Fitting a nanobody to a DUF1491 family protein

A surface that mixes charged and nonpolar groups poses a chemical problem: covering it displaces water, and buried polar groups then need new partners. The site considered here, on a DUF1491 family protein from Alphaproteobacteria, is such a surface, with acidic, basic and hydrophobic side chains spread over loops, strands and a helix. The structures and outcomes that follow are computed rather than measured, so treat them as plausible predictions that await testing.

Target sequence: MSARLKTEIWVAAMIRRYEAQGVPVMVIAKGDVDGGAVLVKHNRFAAGCRLYAQVRTPEGAAAWMAVAGGDKAGDDARAQEMACDDYIRRERDIDPDVWAIEVEDARGVFTPDGAVVS

Starting nanobody: QVQLVESGGGLVQAGGSLRLACIASGRFRSLRTTAWFRQAPGKEREFVAAINRLGDSTYYGESVKGRFTISRDNAKNTVYLQMNRLKPEDTAVYFCAAVRNYLGDVSIASLYDFWGQGTQVTVSS

Structure prediction before any mutation:
Amino acid sequence: MSARLKTEIWVAAMIRRYEAQGVPVMVIAKGDVDGGAVLVKHNRFAAGCRLYAQVRTPEGAAAWMAVAGGDKAGDDARAQEMACDDYIRRERDIDPDVWAIEVEDARGVFTPDGAVVS
Amino acid sequence: QVQLVESGGGLVQAGGSLRLACIASGRFRSLRTTAWFRQAPGKEREFVAAINRLGDSTYYGESVKGRFTISRDNAKNTVYLQMNRLKPEDTAVYFCAAVRNYLGDVSIASLYDFWGQGTQVTVSS
Repeated sequence: MSARLKTEIWVAAMIRRYEAQGVPVMVIAKGDVDGGAVLVKHNRFAAGCRLYAQVRTPEGAAAWMAVAGGDKAGDDARAQEMACDDYIRRERDIDPDVWAIEVEDARGVFTPDGAVVS
Repeated sequence: QVQLVESGGGLVQAGGSLRLACIASGRFRSLRTTAWFRQAPGKEREFVAAINRLGDSTYYGESVKGRFTISRDNAKNTVYLQMNRLKPEDTAVYFCAAVRNYLGDVSIASLYDFWGQGTQVTVSS
């Protein structure tokens, strides 16, 4: 059982990785630096917006799950982004330790690291 | 870090009741899911019950449905397991477990990052 990577370090690494590819990554809301949960808002502007949360498979592996925005919020990109922002607000009202990260990705180059489940 | 401490275990006669408490402390703000598991000697750890952080979703193992109730008191950072109509087969060490960061199947032990040390429940005939 390996020591868990601090959330602050994981977030910093994500920012550096995508900045090197010309994809801005911003901290919308800072959470607990050691173990806060991370929500990733994938904002493609006119192409849509989707929010990802971390999930663990039955085998214990980390994966991502779309929890807001996307097709569930309809076809309107603004409505999709509003659904993502609304989810973030609700989660932080309950757990202020949650981080929210926005990836501004007009070109569509961002992919969550690991498997994505629905 | 999050620490989980169980209390309320003990010896009880069959048909009796016990209430277990799991108190969370440390850098606890909100745990996404808190659960109870149990393990009898020589057996695998078994899922008992789980509750989400809002308290509006609860889950139970088949062997305890209708007899056990999980609940939470957010003001006290505590999750309770009310165990009614106890049977000798309920004898086990009961563990509180929690996860902060992940969604997943609440009945699977590998979802959970934080574990208490356990409390013994013994049900006599």

Numbering runs sequentially along each chain and follows no antibody scheme. The binder reaches the target with its three variable loops, CDR1, CDR2 and CDR3. Each candidate is made from, and compared with, the best design so far, called the incumbent.

1. Binder arginine 27 to phenylalanine in CDR1, with glycine 104 to alanine in CDR3, ranks higher than the start. Position 27 gives up a salt bridge to target Asp32 and finds no steady partner. Where glycine only grazes the target, Ala104 makes a backbone hydrogen bond with target Arg56 and rests against Thr57. Alanine may steady the loop, but the whole pose shifts, so credit cannot be assigned. Both mutations are carried forward.

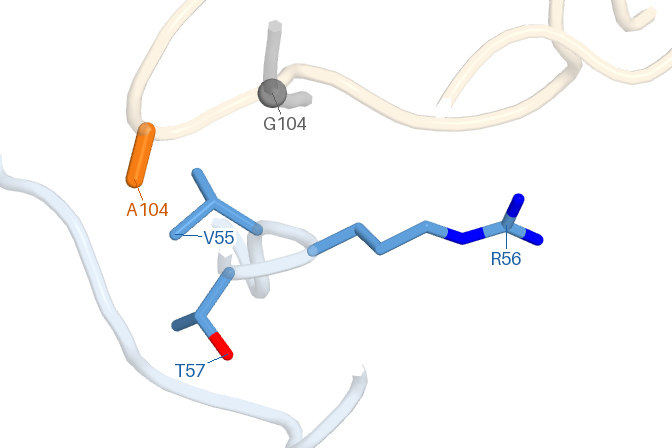
Binder glycine 104 (gray) to alanine (orange), with target Val55, Arg56 and Thr57 in blue. The close-ups each come from a single predicted structure, whose polar contacts are dashed; the description keeps to bonds found in a majority of the models.

2. In the binder's CDR3, tyrosine 102 to arginine with leucine 103 to histidine is predicted to weaken binding greatly. In the incumbent, Tyr102 lies against target Ala53 and Met65 and hydrogen-bonds to Tyr87 and Glu91, while binder Leu103 leans on target Arg56. The candidate has no reliable pose. Putting charged or polar groups in place of these packing side chains is a plausible cost.

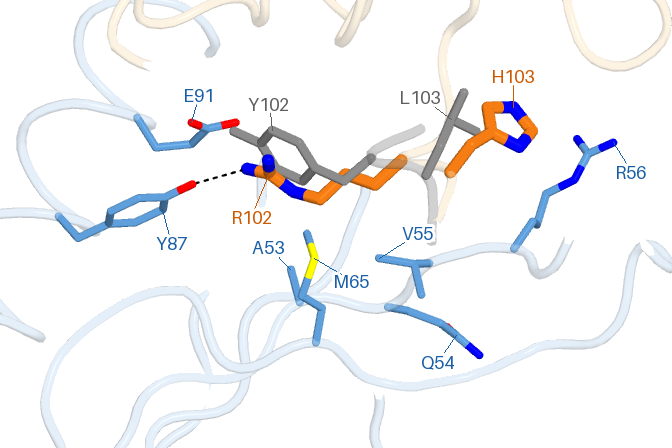
Binder tyrosine 102 to arginine and leucine 103 to histidine, near target Ala53, Arg56, Met65, Tyr87 and Glu91.

3. Predicted affinity is about the same for binder arginine 53 to histidine in CDR2 with tyrosine 102 to phenylalanine. His53 replaces salt bridges to target Glu91 and Asp95 with a hydrogen bond to Glu91. Phe102 lacks the hydroxyl's hydrogen bonds but extends its packing to target Ala37, Leu39 and Val55. Gains and losses may cancel, and the incumbent stays.

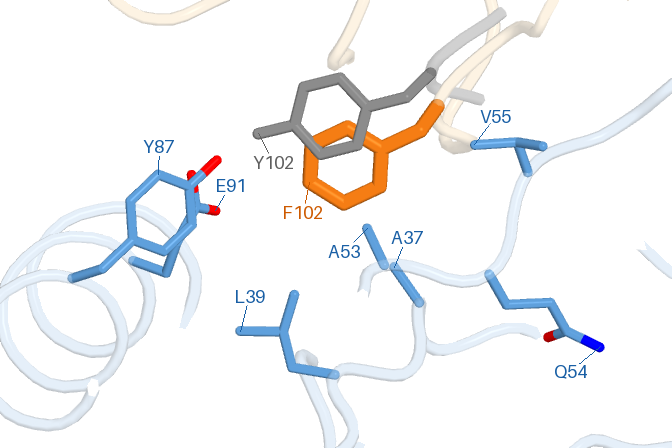
Binder tyrosine 102 to phenylalanine, among target Ala37, Leu39, Val55, Tyr87 and Glu91.

4. Binder leucine 111 to tyrosine and aspartate 113 to serine, both in CDR3, give a candidate that ranks far lower. In the incumbent, Leu111 lies along target Arg56, Thr57 and Pro58, and binder Asp113 forms a salt bridge with that arginine. The candidate cannot be placed with confidence, perhaps because both supports around target Arg56 are disturbed at once.

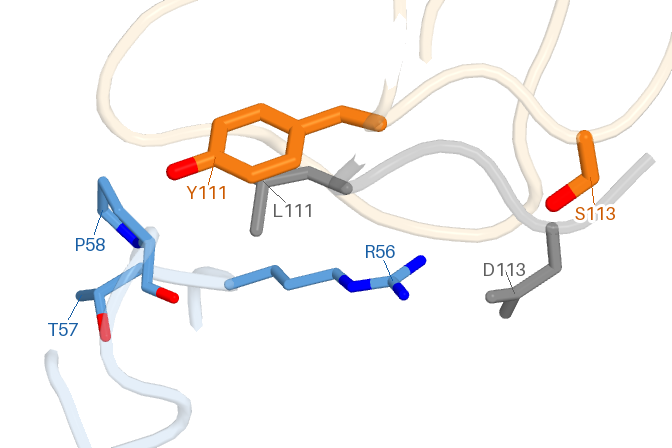
Binder leucine 111 to tyrosine and aspartate 113 to serine, beside target Arg56, Thr57 and Pro58.

5. For binder arginine 29 to tyrosine in CDR1 with tyrosine 102 to aspartate, the predicted effect is roughly neutral. Position 29 only brushes the target either way. Asp102 keeps the backbone hydrogen bond with target Arg56 but trades the ring's contacts for Val55. Binder Arg53 loses its salt bridges, while Ser30 gains hydrogen bonds to target Asp95 and Asp97, which may compensate. Neither mutation is kept.

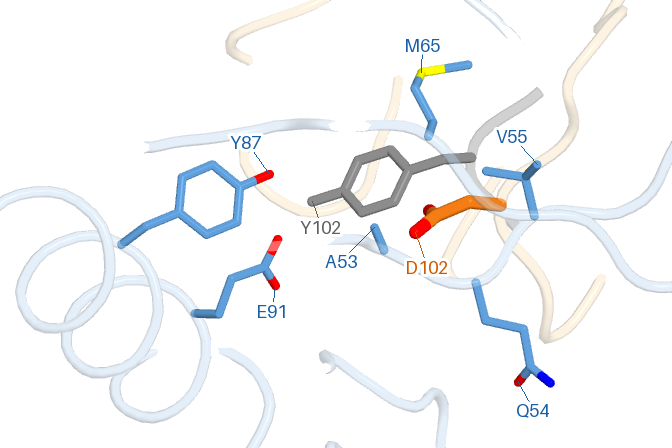
Binder tyrosine 102 to aspartate, with target Ala53, Val55, Met65, Tyr87 and Glu91.

6. Binder alanine 104 to lysine with aspartate 113 to serine ranks about level with the incumbent, which stays. Lys104 retains the backbone bond to target Arg56 and reaches Pro58 and the backbone of Ser118. Binder Ser113 loses the salt bridge. That bridge seems dispensable here, which casts suspicion on Tyr111 in candidate 4, although lysine may be masking a loss.

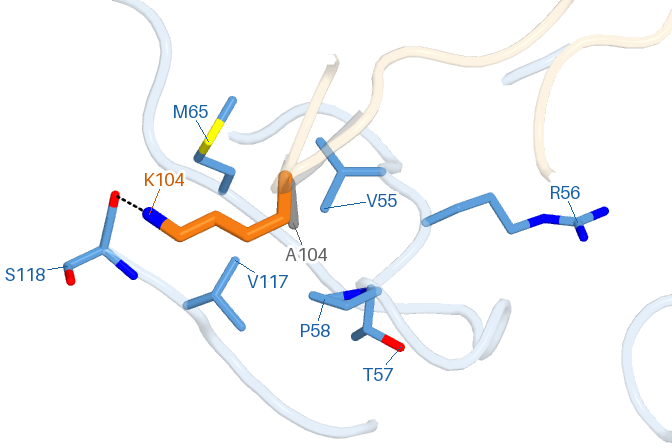
Binder alanine 104 to lysine, near target Arg56, Thr57, Pro58 and Ser118.

7. Binder arginine 53 to tyrosine with tyrosine 102 to tryptophan is predicted to strengthen binding. Tyr53 gives up the salt bridges but hydrogen-bonds to target Glu91 and lies against it and Ile94 on the helix. Trp102 keeps its backbone bond and spreads across target Ala37, Leu39, Ala53, Val55, Met65 and Glu91. The larger ring probably covers this mostly nonpolar patch more fully, and binder Arg32 also regains a salt bridge to target Glu91. Both mutations enter the incumbent.

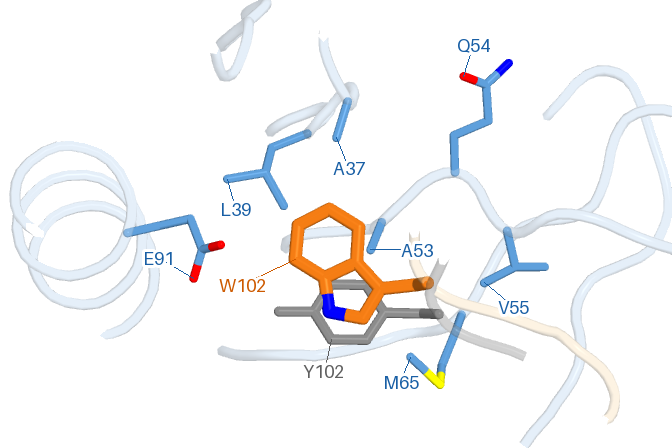
Binder tyrosine 102 to tryptophan, among target Ala37, Leu39, Ala53, Val55, Met65 and Glu91.

8. Predicted affinity is far lower after binder arginine 29 to phenylalanine and tryptophan 102 to asparagine. Position 29 remains peripheral. Asn102 bonds to the backbone of target Gln54 and Arg56, but of the nonpolar patch it touches only Val55. Lost packing is a likely cause. Aspartate is similarly small and is tolerated in candidate 5, but there the comparison is with an earlier, tyrosine-bearing incumbent.

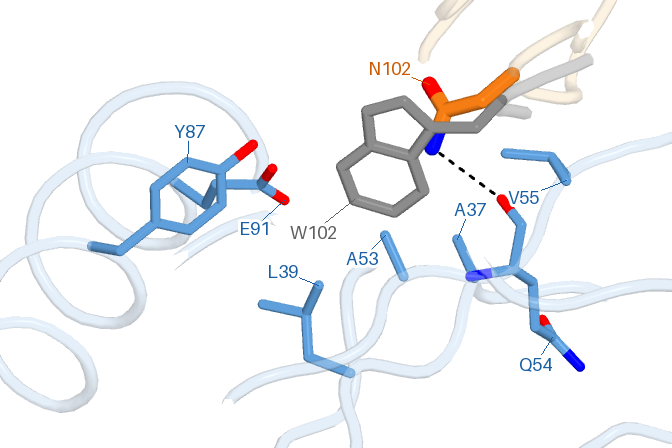
Binder tryptophan 102 to asparagine, with target Ala37, Leu39, Ala53, Gln54 and Val55.

9. With binder arginine 29 to leucine and alanine 104 to glutamate, the predicted effect is strongly negative. In the incumbent, Arg29 hardly meets the target, whereas Ala104 sits against target Arg56 and Thr57. No dependable pose emerges to show new contacts. Both mutations make the binder more negative, which may suit a site rich in carboxylates poorly.

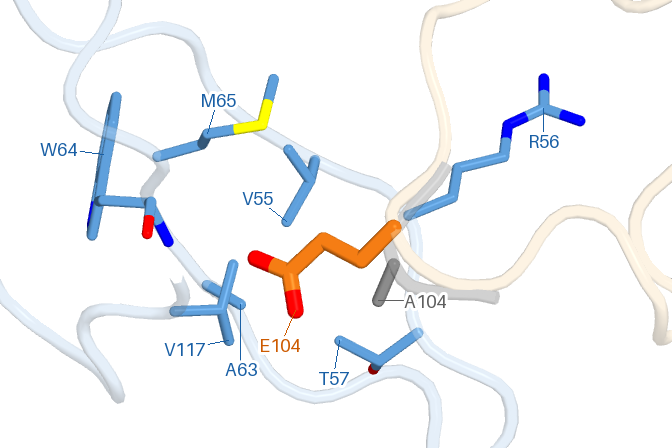
Binder alanine 104 to glutamate, overlaid on the earlier design's pose, near target Val55, Arg56, Thr57 and Met65.

10. Binder serine 30 to methionine in CDR1 with leucine 103 to aspartate ranks far lower. The incumbent's Ser30 rests on target Asp95 and its Leu103 on target Arg56, but the candidate's placement is uncertain. Aspartate might seem a natural partner for arginine, yet leucine may serve by covering the arginine's hydrocarbon stem. Methionine's bulk could also contribute.

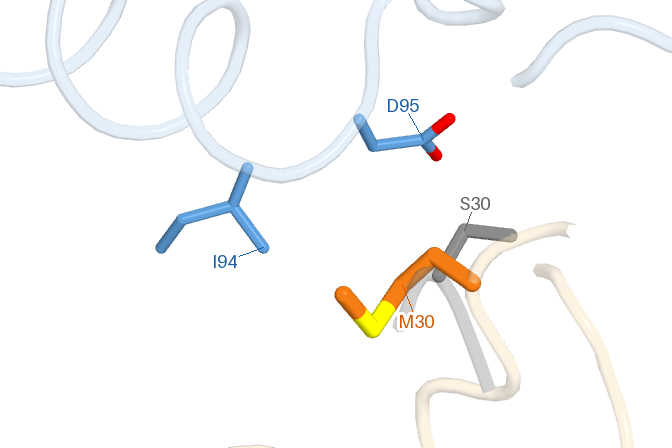
Binder serine 30 to methionine, beside target Ile94 and Asp95.

11. Binder leucine 103 to tryptophan with alanine 104 to aspartate is predicted to impair binding severely. The original pair fits against target Arg56 and Thr57, and the new pair yields no trustworthy pose. A bulky ring may crowd this stretch, or a carboxylate may be costly beside the paired backbones, as candidate 9 also suggests.

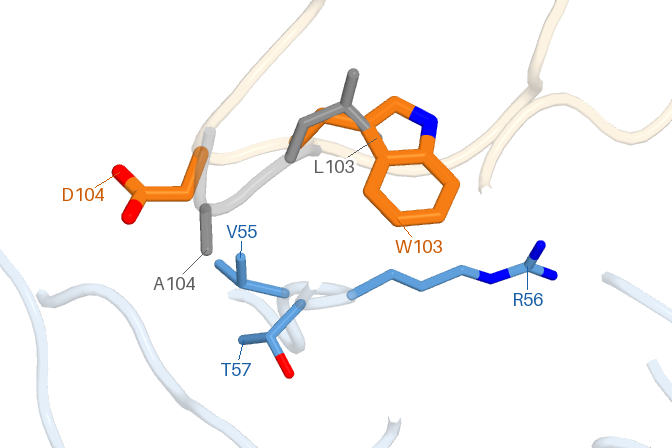
Binder leucine 103 to tryptophan and alanine 104 to aspartate, along target Val55, Arg56 and Thr57.

12. Binder leucine 54 to isoleucine in CDR2 with asparagine 101 to serine in CDR3 has lower predicted affinity. Ser101 contacts target Arg56 just as asparagine does. Ile54 presses on target Tyr87, Arg90, Glu91 and Ile94, where leucine only skims Ile94. Meanwhile binder Tyr53 loses target Glu91, and binder Trp102 loses target Met65, so the added packing may displace more useful contacts.

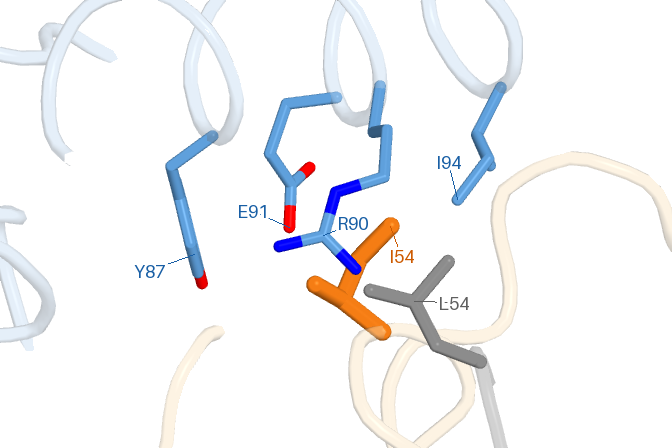
Binder leucine 54 to isoleucine, with the old binder overlaid on the new pose, near target Tyr87, Arg90, Glu91 and Ile94.

13. Binder tryptophan 102 to tyrosine with alanine 104 to leucine is predicted to weaken binding. Both positions keep their backbone bonds to target Arg56, and Leu104 reaches target Pro58 and Val117. Tyr102 hydrogen-bonds to target Glu91 but leaves the nonpolar patch, and binder Tyr53 loses its hold on that glutamate. This fits a preference for tryptophan, though leucine may share the blame.

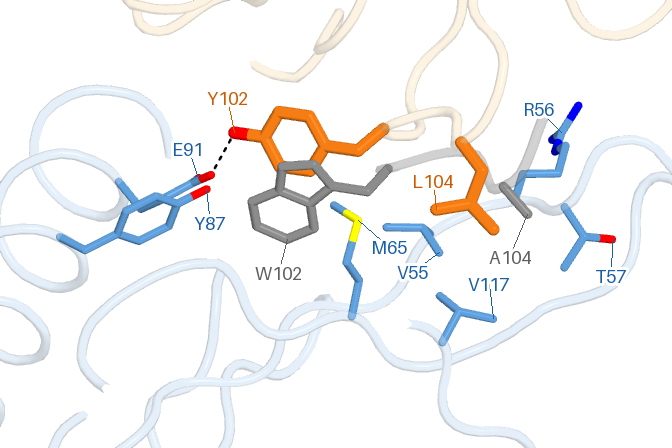
Binder tryptophan 102 to tyrosine and alanine 104 to leucine, with target Arg56, Met65, Glu91 and Val117.

14. Changing binder arginine 32 to tyrosine in CDR1 and leucine 103 to proline makes the candidate rank far lower. Its pose is unresolved, but either mutation could be costly. Tyrosine cannot reproduce Arg32's salt bridges to target Glu91 and Asp95, and proline constrains the binder's backbone between the residues that pair with target Arg56.

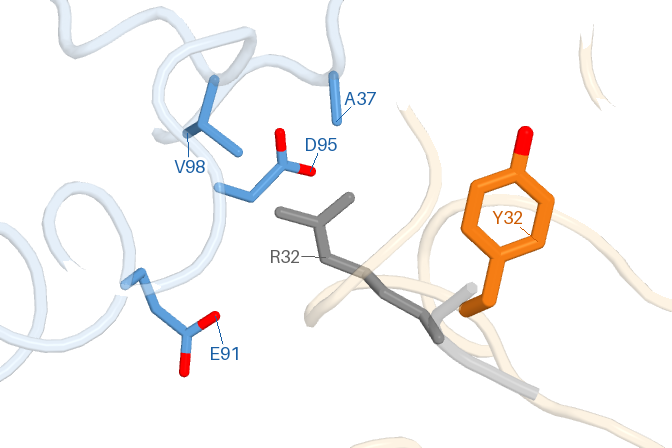
Binder arginine 32 to tyrosine, near target Ala37, Glu91, Asp95 and Val98.

15. For binder leucine 54 to glutamate with asparagine 101 to arginine, the predicted effect is negative. Glu54 brings a negative charge close to target Glu91. Arg101 gives up a hydrogen bond to target Arg56 and puts positive charge near both that residue and target Arg4. Repulsion at either place is a reasonable explanation, and binder Tyr53 again parts from target Glu91.

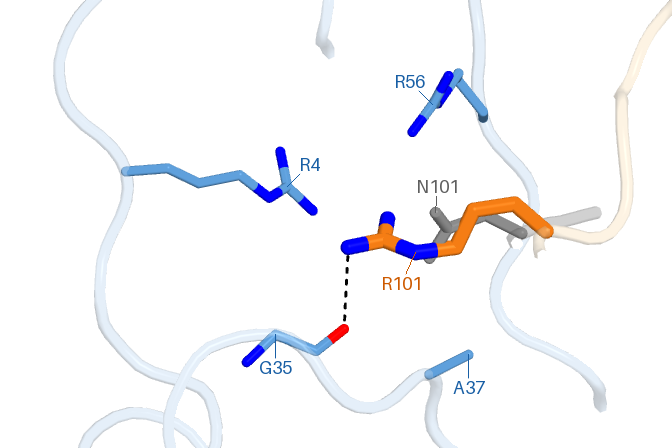
Binder asparagine 101 to arginine, with target Arg4, Gly35, Ala37 and Arg56.

16. Binder phenylalanine 27 to arginine with asparagine 101 to serine is predicted to improve binding. Phenylalanine has no steady partner, whereas the restored arginine forms a salt bridge, now with target Asp97. Ser101 preserves the contacts with target Arg56, and binder Arg29 gains a hydrogen bond to the backbone of target Ile94. The contacts point to Arg27, though no candidate isolates it. Both mutations are carried forward.

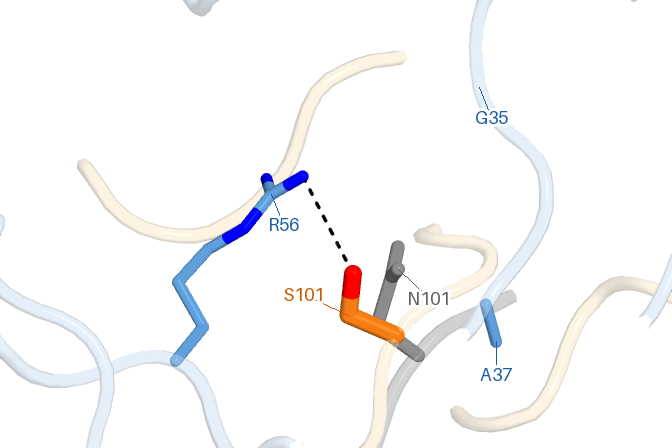
Binder asparagine 101 to serine, beside target Gly35, Ala37 and Arg56.

17. In the binder's CDR2, tyrosine 53 to arginine with serine 57 to threonine ranks lower. Binder position 57 makes no lasting contact in either form. Arg53 still touches target Ile94 and forms a salt bridge with Glu91, but the ring's packing on that glutamate is gone, and binder Arg32 stops packing against target Asp95. A ring with a hydroxyl may suit this helix better than another charge.

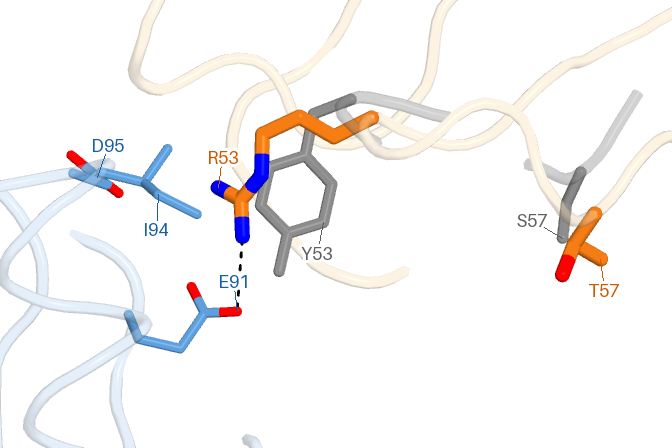
Binder tyrosine 53 to arginine and serine 57 to threonine, with target Glu91, Ile94 and Asp95.

The best design overall is candidate 16, which ranks far higher than the start and has a confidently predicted interface. It carries arginine 53 to tyrosine, asparagine 101 to serine, tyrosine 102 to tryptophan and glycine 104 to alanine, with position 27 back at arginine.

Final nanobody: QVQLVESGGGLVQAGGSLRLACIASGRFRSLRTTAWFRQAPGKEREFVAAINYLGDSTYYGESVKGRFTISRDNAKNTVYLQMNRLKPEDTAVYFCAAVRSWLADVSIASLYDFWGQGTQVTVSS

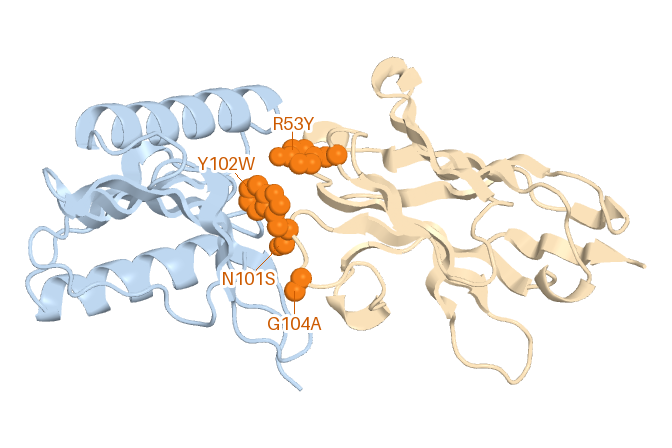
The final complex, with the target pale blue, the binder pale orange and side chains that differ from the start as orange spheres.

The predictions favor a binder whose CDR3 grips target Arg56, through the backbones of positions 102, 104 and 111 and contacts from Ser101, Leu103 and Asp113. They favor a large aromatic side chain at binder position 102 for the target's nonpolar patch, and alanine at 104, where lysine also seems tolerated. Leucine is the safest choice at 103 and 111, since every candidate that replaces either ranks far lower, though always alongside another mutation.

Around this core, the predictions favor binder Tyr53 against target Glu91 and Ile94, and arginines at binder positions 27, 32 and 100 facing the target's carboxylates. They argue against acidic side chains at binder positions 54, 103 and 104, a positive charge at 101, and added packing that pulls Tyr53 away from its partner on the helix.